Editing a minibinder against a phage terminase small subunit

The target is a P27 family phage terminase small subunit from Bacteroides.

Target sequence: MESYKNIEQRLRKAMKEQGTYSKAMDFPISLAAGSYMAYLKARDVVQDMDICTTRVSREGNEYKVVNPEYEVMIDMAEQTRKALRELRLTRATIEAGSDDDEVDILVKLVDDAGKKRPDKA

Starting binder sequence: SKERRKIFLKILEDFMEIAKEKFPKYMKYLKEMDKEDNREEMKEAYMMFNKLFKRMEKKMKKLMKDEQ

A model of the two together, with the target as the first chain:
């Protein structure tokens, strides 16, 4: 698994190559790297969990709720996307003319969190 | 389930530790640059950090509420 520091350095390098890096971006960069690491750790743990759990209402009826662990994974993916937008490393910004492999990889990793594959195997 | 909840609390705590470490350094940087130009950025950064902290605290409380 990539370390937080490596992800942070890759984001900084990508911004420097685009000419968009400034010291003012260091906090958004750290948030993006940190939230992405949190997402990866959460994703590894939830692979074997059911997405929903069953609860019982006061009236005795069963209903399903999303597991809080899945919610954390989704929130970290959302936080990562927000931080990447602050860095102008979203698809809309990238589609405007960049073909940088490192930027593409990071955007795709955020997208994978939301899910293109069937989660059920 | 109880073990996974501990893992997720650790995940959130580790993320917030990064933010708590980096945010004061960022505010110091803005202050050192800051003449008139950075006051809005400093205010926005402070509001963003507070929103982040409250949201993560809410998630951690939700995980603890499921104690079993």
């Amino acid at each position: 698994m990539e370390s937080y520091k490596n992800i942070e350095q890759r984001l900084r390098k990508a911004m420097k190559e685009q000419g968009t890096y400034s010291k003012a971006m260091d906090f958004p960069i750290s948030l993006a790297a940190g939230s992405y690491m949190a997402y990866l750790k959460a994703r590894d743990v939830v692979q074997d969990m059911d997405i929903c759990t069953t609860r019982v209402s006061r009236e005795g009826n069963e209903y399903k709720v999303v597991n809080p662990e899945y919610e954390v994974m989704i929130d970290m993916a959302e936080q990562t996307r927000k931080a990447l937008r602050e860095l102008r490393l979203t698809r809309a910004t990238i589609e405007a003319g960049s073909d940088d492999d490192e930027v593409d990889i990071l955007v795709k990793l955020v997208d994978d969190a939301g899910k293109k594959r069937p989660d059920k195997a | 389930s109880k073990e996974r909840r501990k893992i997720f609390l650790k995940i959130l705590e580790d993320f917030m530790e990064i933010a708590k470490e980096k945010f004061p350094k960022y505010m110091k940087y803005l202050k050192e640059m800051d003449k008139e130009d950075n006051r809005e950025e400093m205010k926005e950064a402070y509001m963003m950090f507070n929103k982040l902290f409250k949201r993560m605290e809410k998630k951690m409380k939700k995980l603890m509420k499921d104690e079993q």

All structures and outcomes described here are computed predictions, not measurements, and real binding may differ.

How would editing the binder's leucine 63 to isoleucine, in the second helix where it rests on the target's Pro68, change engagement? Predicted engagement is weaker than for the parent, the best design so far, which here is the starting binder. The variant has no reliable placement on the target, and the edit is dropped. Isoleucine branches closer to the backbone, so shape may matter here as well as hydrophobicity.

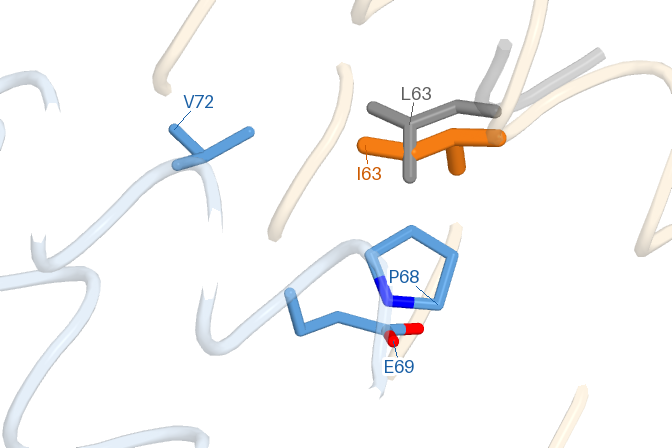
Leucine 63 to isoleucine beside target Pro68, Glu69 and Val72, with the old side chain gray, the new one orange and target residues blue. The close-ups each come from a single predicted structure, whose polar contacts are dashed; the description keeps to bonds found in a majority of the models.

What happens to affinity when the binder's phenylalanine 15, which lies in the first helix against target Leu31, Gly34, Ser35 and Met76, is changed to aspartate? Predicted affinity falls sharply, and the parent stays. No convincing complex emerges, probably because a short, charged side chain is costly to bury on this largely nonpolar patch and cannot cover it.

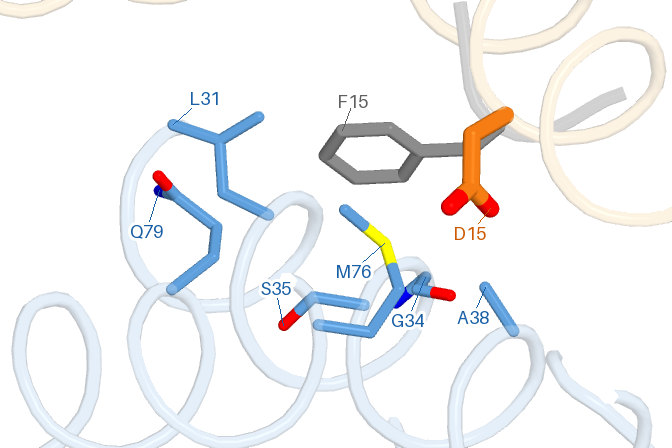
Phenylalanine 15 to aspartate, overlaid on the parent's pose near target Leu31, Gly34, Ser35 and Met76.

Does the binder hold on as well with phenylalanine 15 changed to glycine, taking the ring away from that same patch? No, it is predicted to hold on far less well, and the edit is discarded. Its position is again uncertain. Glycine brings no charge, so the lost packing is a likely common cause, perhaps compounded by glycine's tendency to loosen a helix.

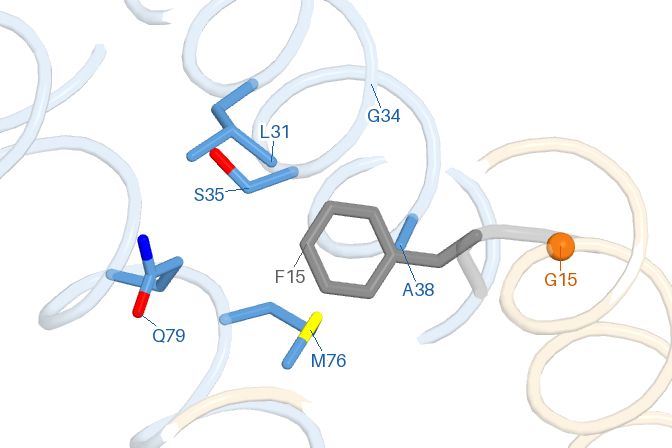
Phenylalanine 15 to glycine, overlaid on the parent's pose near target Leu31, Gly34, Ser35 and Met76.

Would changing the binder's tyrosine 29 to tryptophan, where the first helix touches target Lys23 and Ala24, disrupt binding? Yes, predicted binding suffers, so tyrosine stays. There is no dependable pose to inspect, though the larger double ring may fit this spot poorly.

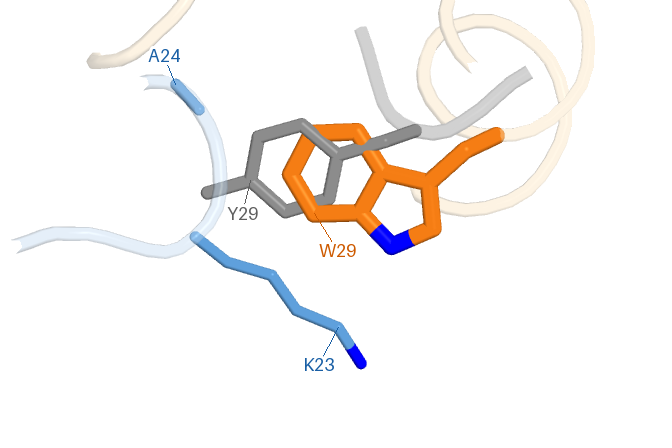
Tyrosine 29 to tryptophan beside target Lys23 and Ala24.

What impact does phenylalanine 49 to tyrosine have, at a position in the binder's second helix that only grazes target Phe27? Predicted binding strength increases, and this variant becomes the parent. Tyr49 now packs against Phe27, while the binder's Phe15 loses touch with target Leu31. Tyrosine keeps the aromatic ring and adds a little reach, which may help it meet the target's ring.

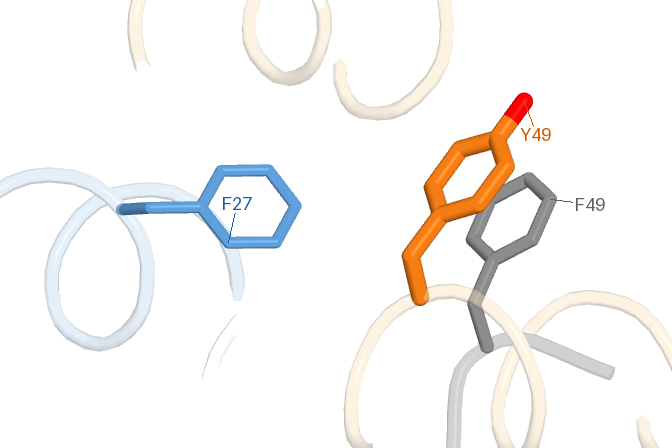
Phenylalanine 49 to tyrosine beside target Phe27.

How would phenylalanine 8 to tyrosine change engagement, given that this ring in the binder's first helix sits among target Ala42, Val45, Val46, Glu69 and Val72? It greatly weakens predicted engagement and is not kept. The variant cannot be placed with confidence. The added hydroxyl, helpful at position 49, may here crowd a snug, mostly hydrophobic site and find no hydrogen bond partner.

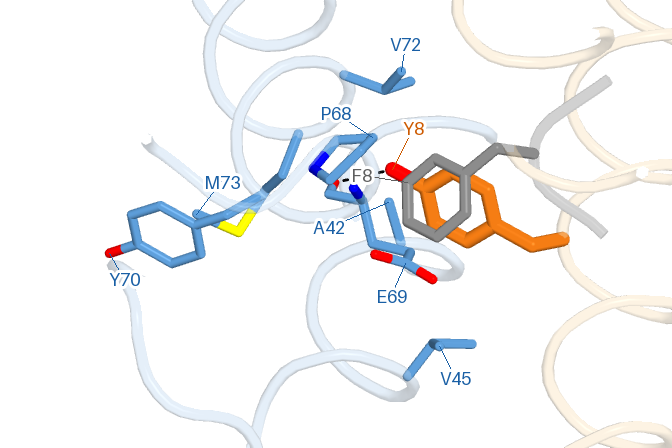
Phenylalanine 8 to tyrosine among target Ala42, Val45, Glu69 and Val72.

What happens to affinity with lysine 59 to aspartate, where the binder's second helix touches target Met76 and forms a salt bridge with target Asp75? Expected affinity drops steeply, and lysine is retained. No trustworthy pose is found. Reversing the charge would replace attraction to Asp75 with repulsion, and the shorter side chain would offer less packing.

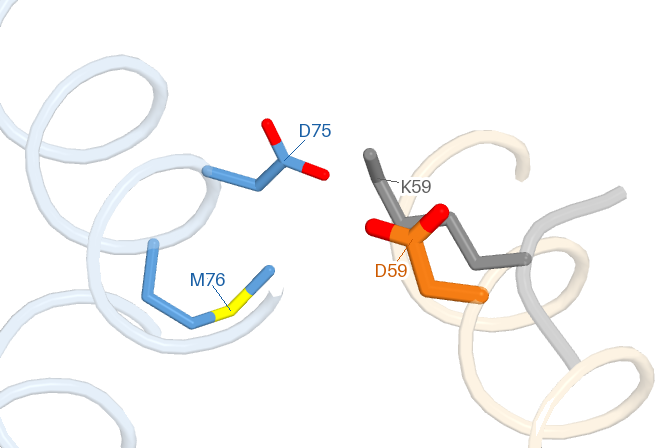
Lysine 59 to aspartate beside target Asp75 and Met76.

Does the binder hold on as well with phenylalanine 8 changed to glycine, removing the ring from the site around target Ala42, Val45 and Val72? No, its predicted hold is weaker, and the parent stands. Gly8 makes no lasting contact. The binder's Arg5 gains a hydrogen bond to target Glu69 involving the backbone, but also approaches the like-charged target Arg55. Leaving the site empty appears costly, though less so than putting tyrosine in it.

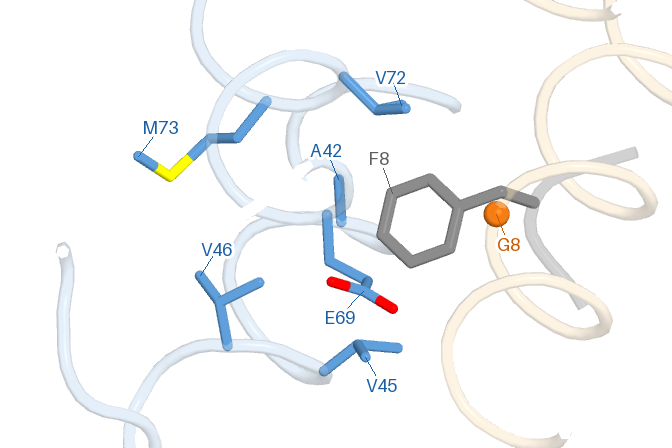
Phenylalanine 8 to glycine among target Ala42, Val45, Val46, Glu69 and Val72.

Would lysine 22 to aspartate disrupt binding, given that this lysine in the binder's first helix lies against target Tyr4, Phe27 and Ser30 and pairs with target Glu8? Yes, predicted binding is badly disrupted, and the edit is set aside. The complex is left poorly defined. Aspartate would face Glu8 with a like charge, and it lacks the long carbon chain that lysine lays against the aromatic rings.

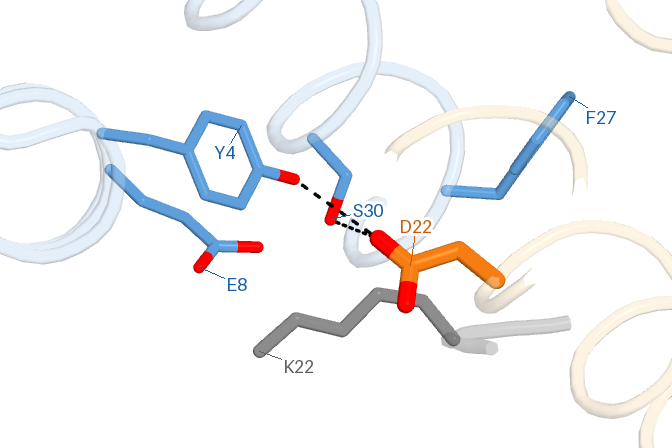
Lysine 22 to aspartate near target Tyr4, Glu8, Phe27 and Ser30.

What is the impact of alanine 19 to proline, where the binder's first helix just brushes target Phe27 and Leu31? Modelled binding strength decreases greatly, so the parent is unchanged. No credible pose results. Proline cannot donate the backbone hydrogen bond a helix needs, and it probably distorts the stretch carrying the binder's Phe15 and Lys22.

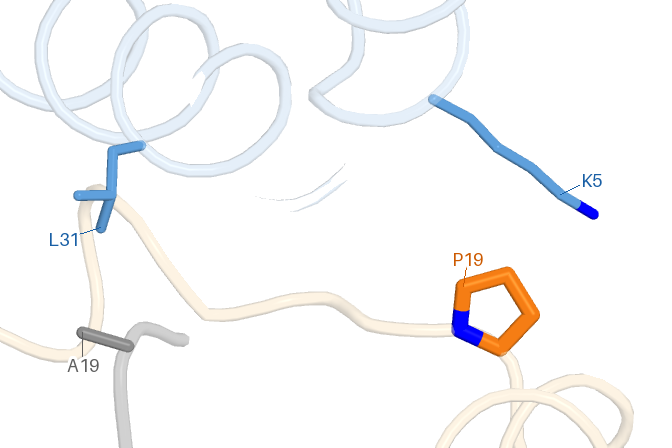
Alanine 19 to proline, overlaid on the parent's pose near target Lys5 and Leu31.

How would isoleucine 18 to tryptophan, at a position in the binder's first helix that leans on target Tyr4, change engagement? Predicted engagement is much weaker, and the edit is rejected. With no settled pose the cause is uncertain, but a broad, rigid ring system may be too bulky for the space beside Tyr4.

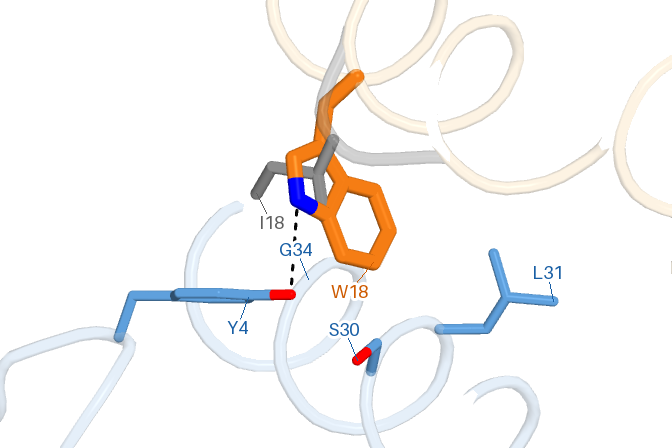
Isoleucine 18 to tryptophan near target Tyr4, Ser30, Leu31 and Gly34.

What happens to affinity when the binder's lysine 22, the partner of target Glu8 and neighbor of Tyr4, Phe27 and Ser30, is changed to isoleucine? Computed affinity falls a long way, and lysine stays. This variant also lacks a reliable placement. Since a neutral, hydrophobic replacement fares badly just as an acidic one does, the position seems to need lysine's positive charge, its reach, or both.

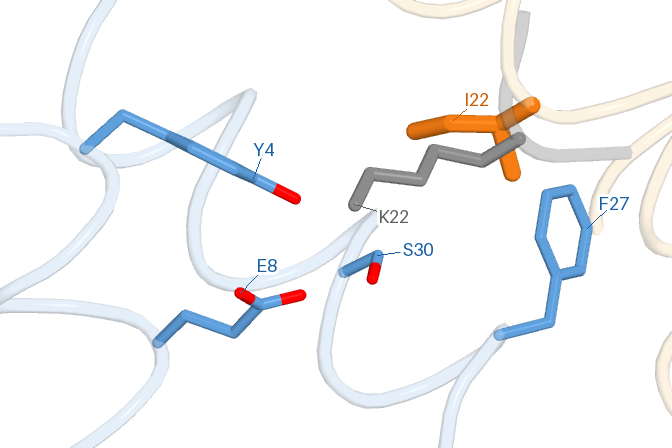
Lysine 22 to isoleucine, overlaid on the parent's pose near target Tyr4, Glu8, Phe27 and Ser30.

Does the binder hold on as well when alanine 19, in only faint contact with target Phe27 and Leu31, is changed to valine? Yes, it is predicted to hold on far better, and the variant becomes the parent, carrying Tyr49 with it. Val19 packs against Phe27. Elsewhere, the binder's Phe15 regains target Leu31, and its Arg5 gains packing and a salt bridge with target Glu69. In exchange, the binder's Tyr26 loses a hydrogen bond to the backbone of target Ala24, and its Met48 leaves Leu31. Valine likely fills a small hydrophobic gap while keeping the backbone hydrogen bond that proline removes.

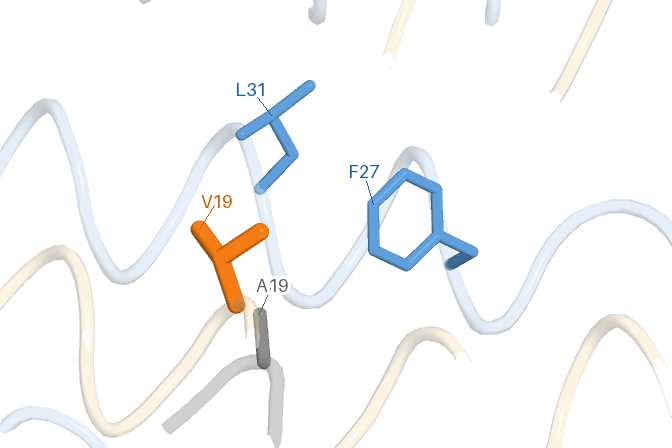
Alanine 19 to valine beside target Phe27 and Leu31.

Would methionine 48 to glutamine, where the binder's second helix meets target Phe27, disrupt binding? No, predicted binding looks about the same, and with no clear gain the parent is kept. Gln48 has no consistent contact with the target. The methionine's contribution therefore seems small, perhaps because other binder residues, including Val19, already cover Phe27.

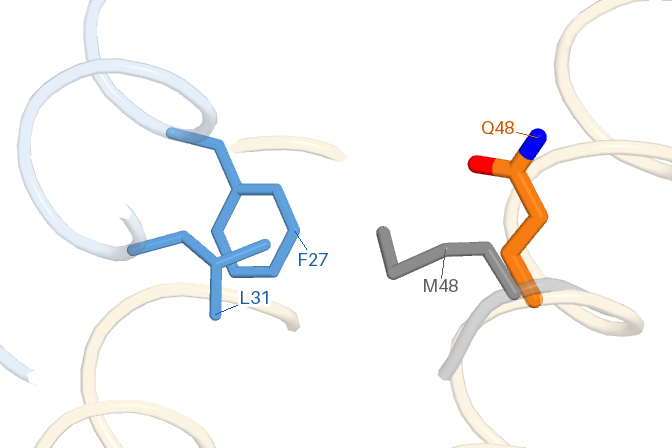
Methionine 48 to glutamine near target Phe27 and Leu31.

What impact does phenylalanine 15 to aspartate have in the current parent, where the binder's ring again touches target Leu31, Gly34, Ser35 and Met76? Predicted binding strength decreases sharply, and the edit is dropped. As in the earlier round, no convincing complex forms. The gains elsewhere apparently cannot make up for trading this large hydrophobic side chain for a small charged one.

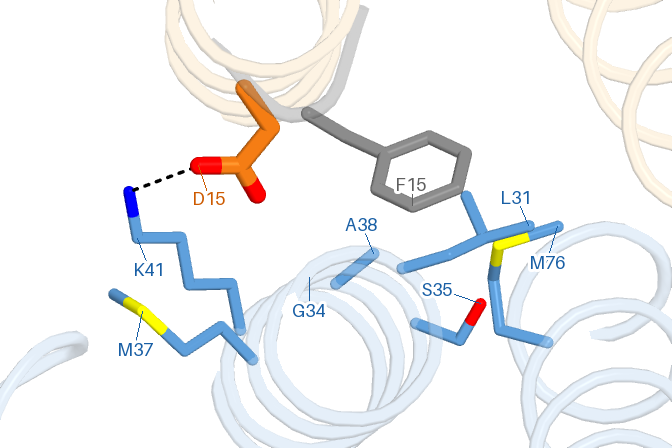
Phenylalanine 15 to aspartate near target Leu31, Gly34, Ser35 and Met76.

How would isoleucine 11 to lysine change engagement, where the binder's first helix presses on target Ala38, Lys41 and Ala42? It weakens modelled engagement severely, so isoleucine remains. The binder's placement becomes doubtful. A lysine here would probably bring its charge against nonpolar alanines and close to the target's own positive Lys41.

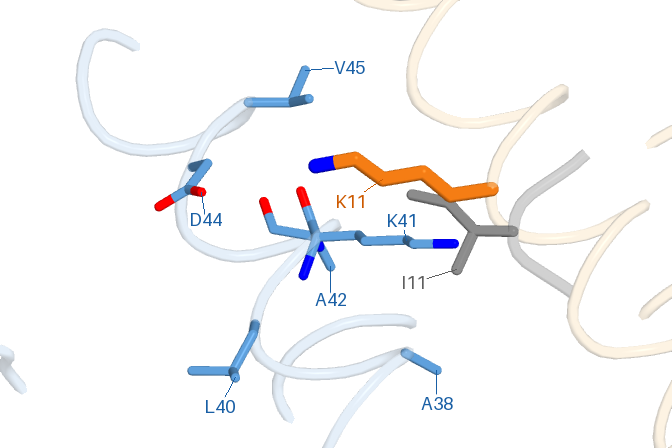
Isoleucine 11 to lysine, overlaid on the parent's pose near target Ala38, Lys41 and Ala42.

What happens to affinity when the binder's isoleucine 18, resting on target Tyr4, is changed to methionine? Predicted affinity holds roughly steady, and the parent is retained. Met18 keeps the contact with Tyr4 and also reaches target Ser30, to no evident benefit. A slim, flexible chain seems to be accommodated where tryptophan is not.

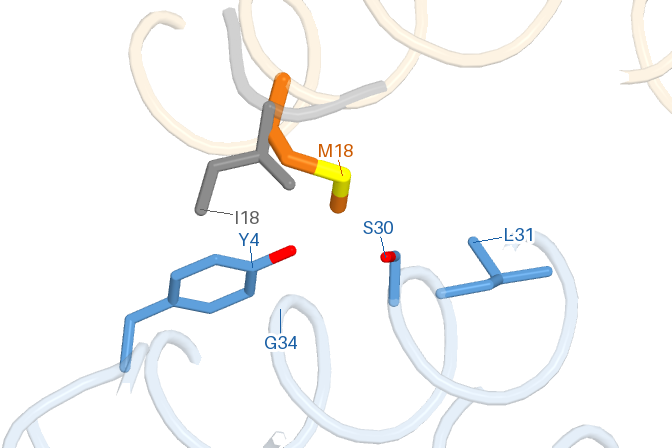
Isoleucine 18 to methionine near target Tyr4, Ser30, Leu31 and Gly34.

Does the binder hold on as well with its leucine 63, which lies against target Pro68, changed to tryptophan? No, its expected hold is far weaker, and the edit is discarded. No dependable pose is obtained. Together with the isoleucine round, this suggests a site suited to leucine's shape, with little room for extra bulk.

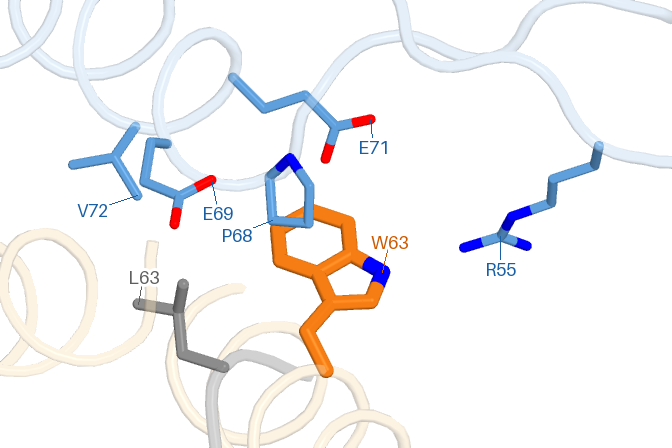
Leucine 63 to tryptophan, overlaid on the parent's pose near target Pro68, Glu69, Glu71 and Val72.

Would changing the binder's phenylalanine 8 to leucine, amid target Ala42, Val45, Val46, Glu69 and Val72, disrupt binding? No, it enhances predicted binding, and the variant becomes the parent. Leu8 keeps all those neighbors except Val46. The binder's Arg4 gains a salt bridge with target Asp48 and its Ile7 meets target Val45, while its Ile11 loses Ala42. Leucine may fill the site while letting the helix settle better, a middle course between tyrosine's polar bulk and glycine's empty space.

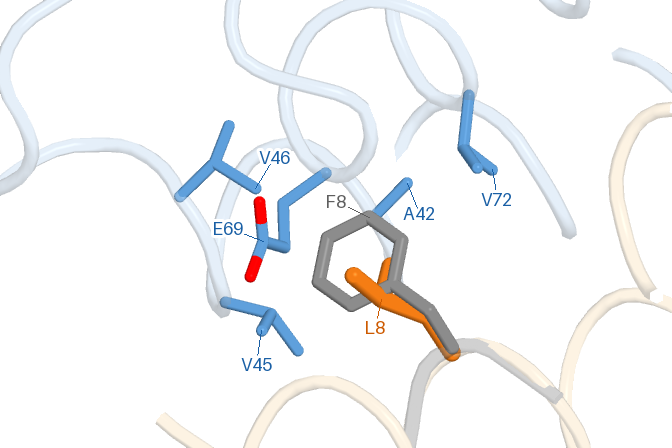
Phenylalanine 8 to leucine among target Ala42, Val45, Val46, Glu69 and Val72.

The best design overall combines phenylalanine 49 to tyrosine, alanine 19 to valine and phenylalanine 8 to leucine. It is predicted to bind far better than the starting binder, with a confidently modelled interface. Tyr49 is not among its final contacts, so direct packing may not fully explain that edit's benefit.

Final binder sequence: SKERRKILLKILEDFMEIVKEKFPKYMKYLKEMDKEDNREEMKEAYMMYNKLFKRMEKKMKKLMKDEQ

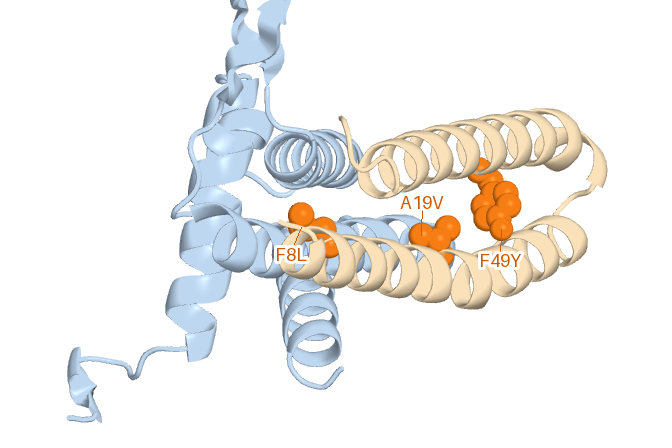
The whole final complex, with the target pale blue, the binder pale orange and side chains that differ from the start as orange spheres.

What does this target want from a binder? The predictions favor a first helix with closely fitted hydrophobic side chains: leucine at 8 against target Ala42, Val45 and Val72, isoleucine at 11 against Ala38 and Lys41, a large ring at 15 over Leu31, Gly34, Ser35 and Met76, and valine at 19 against Phe27. Binder position 18 accepts isoleucine or methionine, and position 48 tolerates glutamine. Tyrosine is preferred among the residues tried at 29 and 49, and leucine at 63, beside target Pro68.

Around this packing, the predictions favor long, positive side chains facing the target's acids, notably binder Lys22 with Glu8 and binder Lys59 near Glu71 and Asp75. The binder's Arg4, Arg5, Arg55 and Lys62 also form modelled salt bridges, though no round edits them. The changes to avoid are charge at 11 or 15, glycine at 8 or 15, tyrosine at 8, proline at 19, loss of lysine at 22 or 59, isoleucine at 63, and tryptophan at 18, 29 or 63.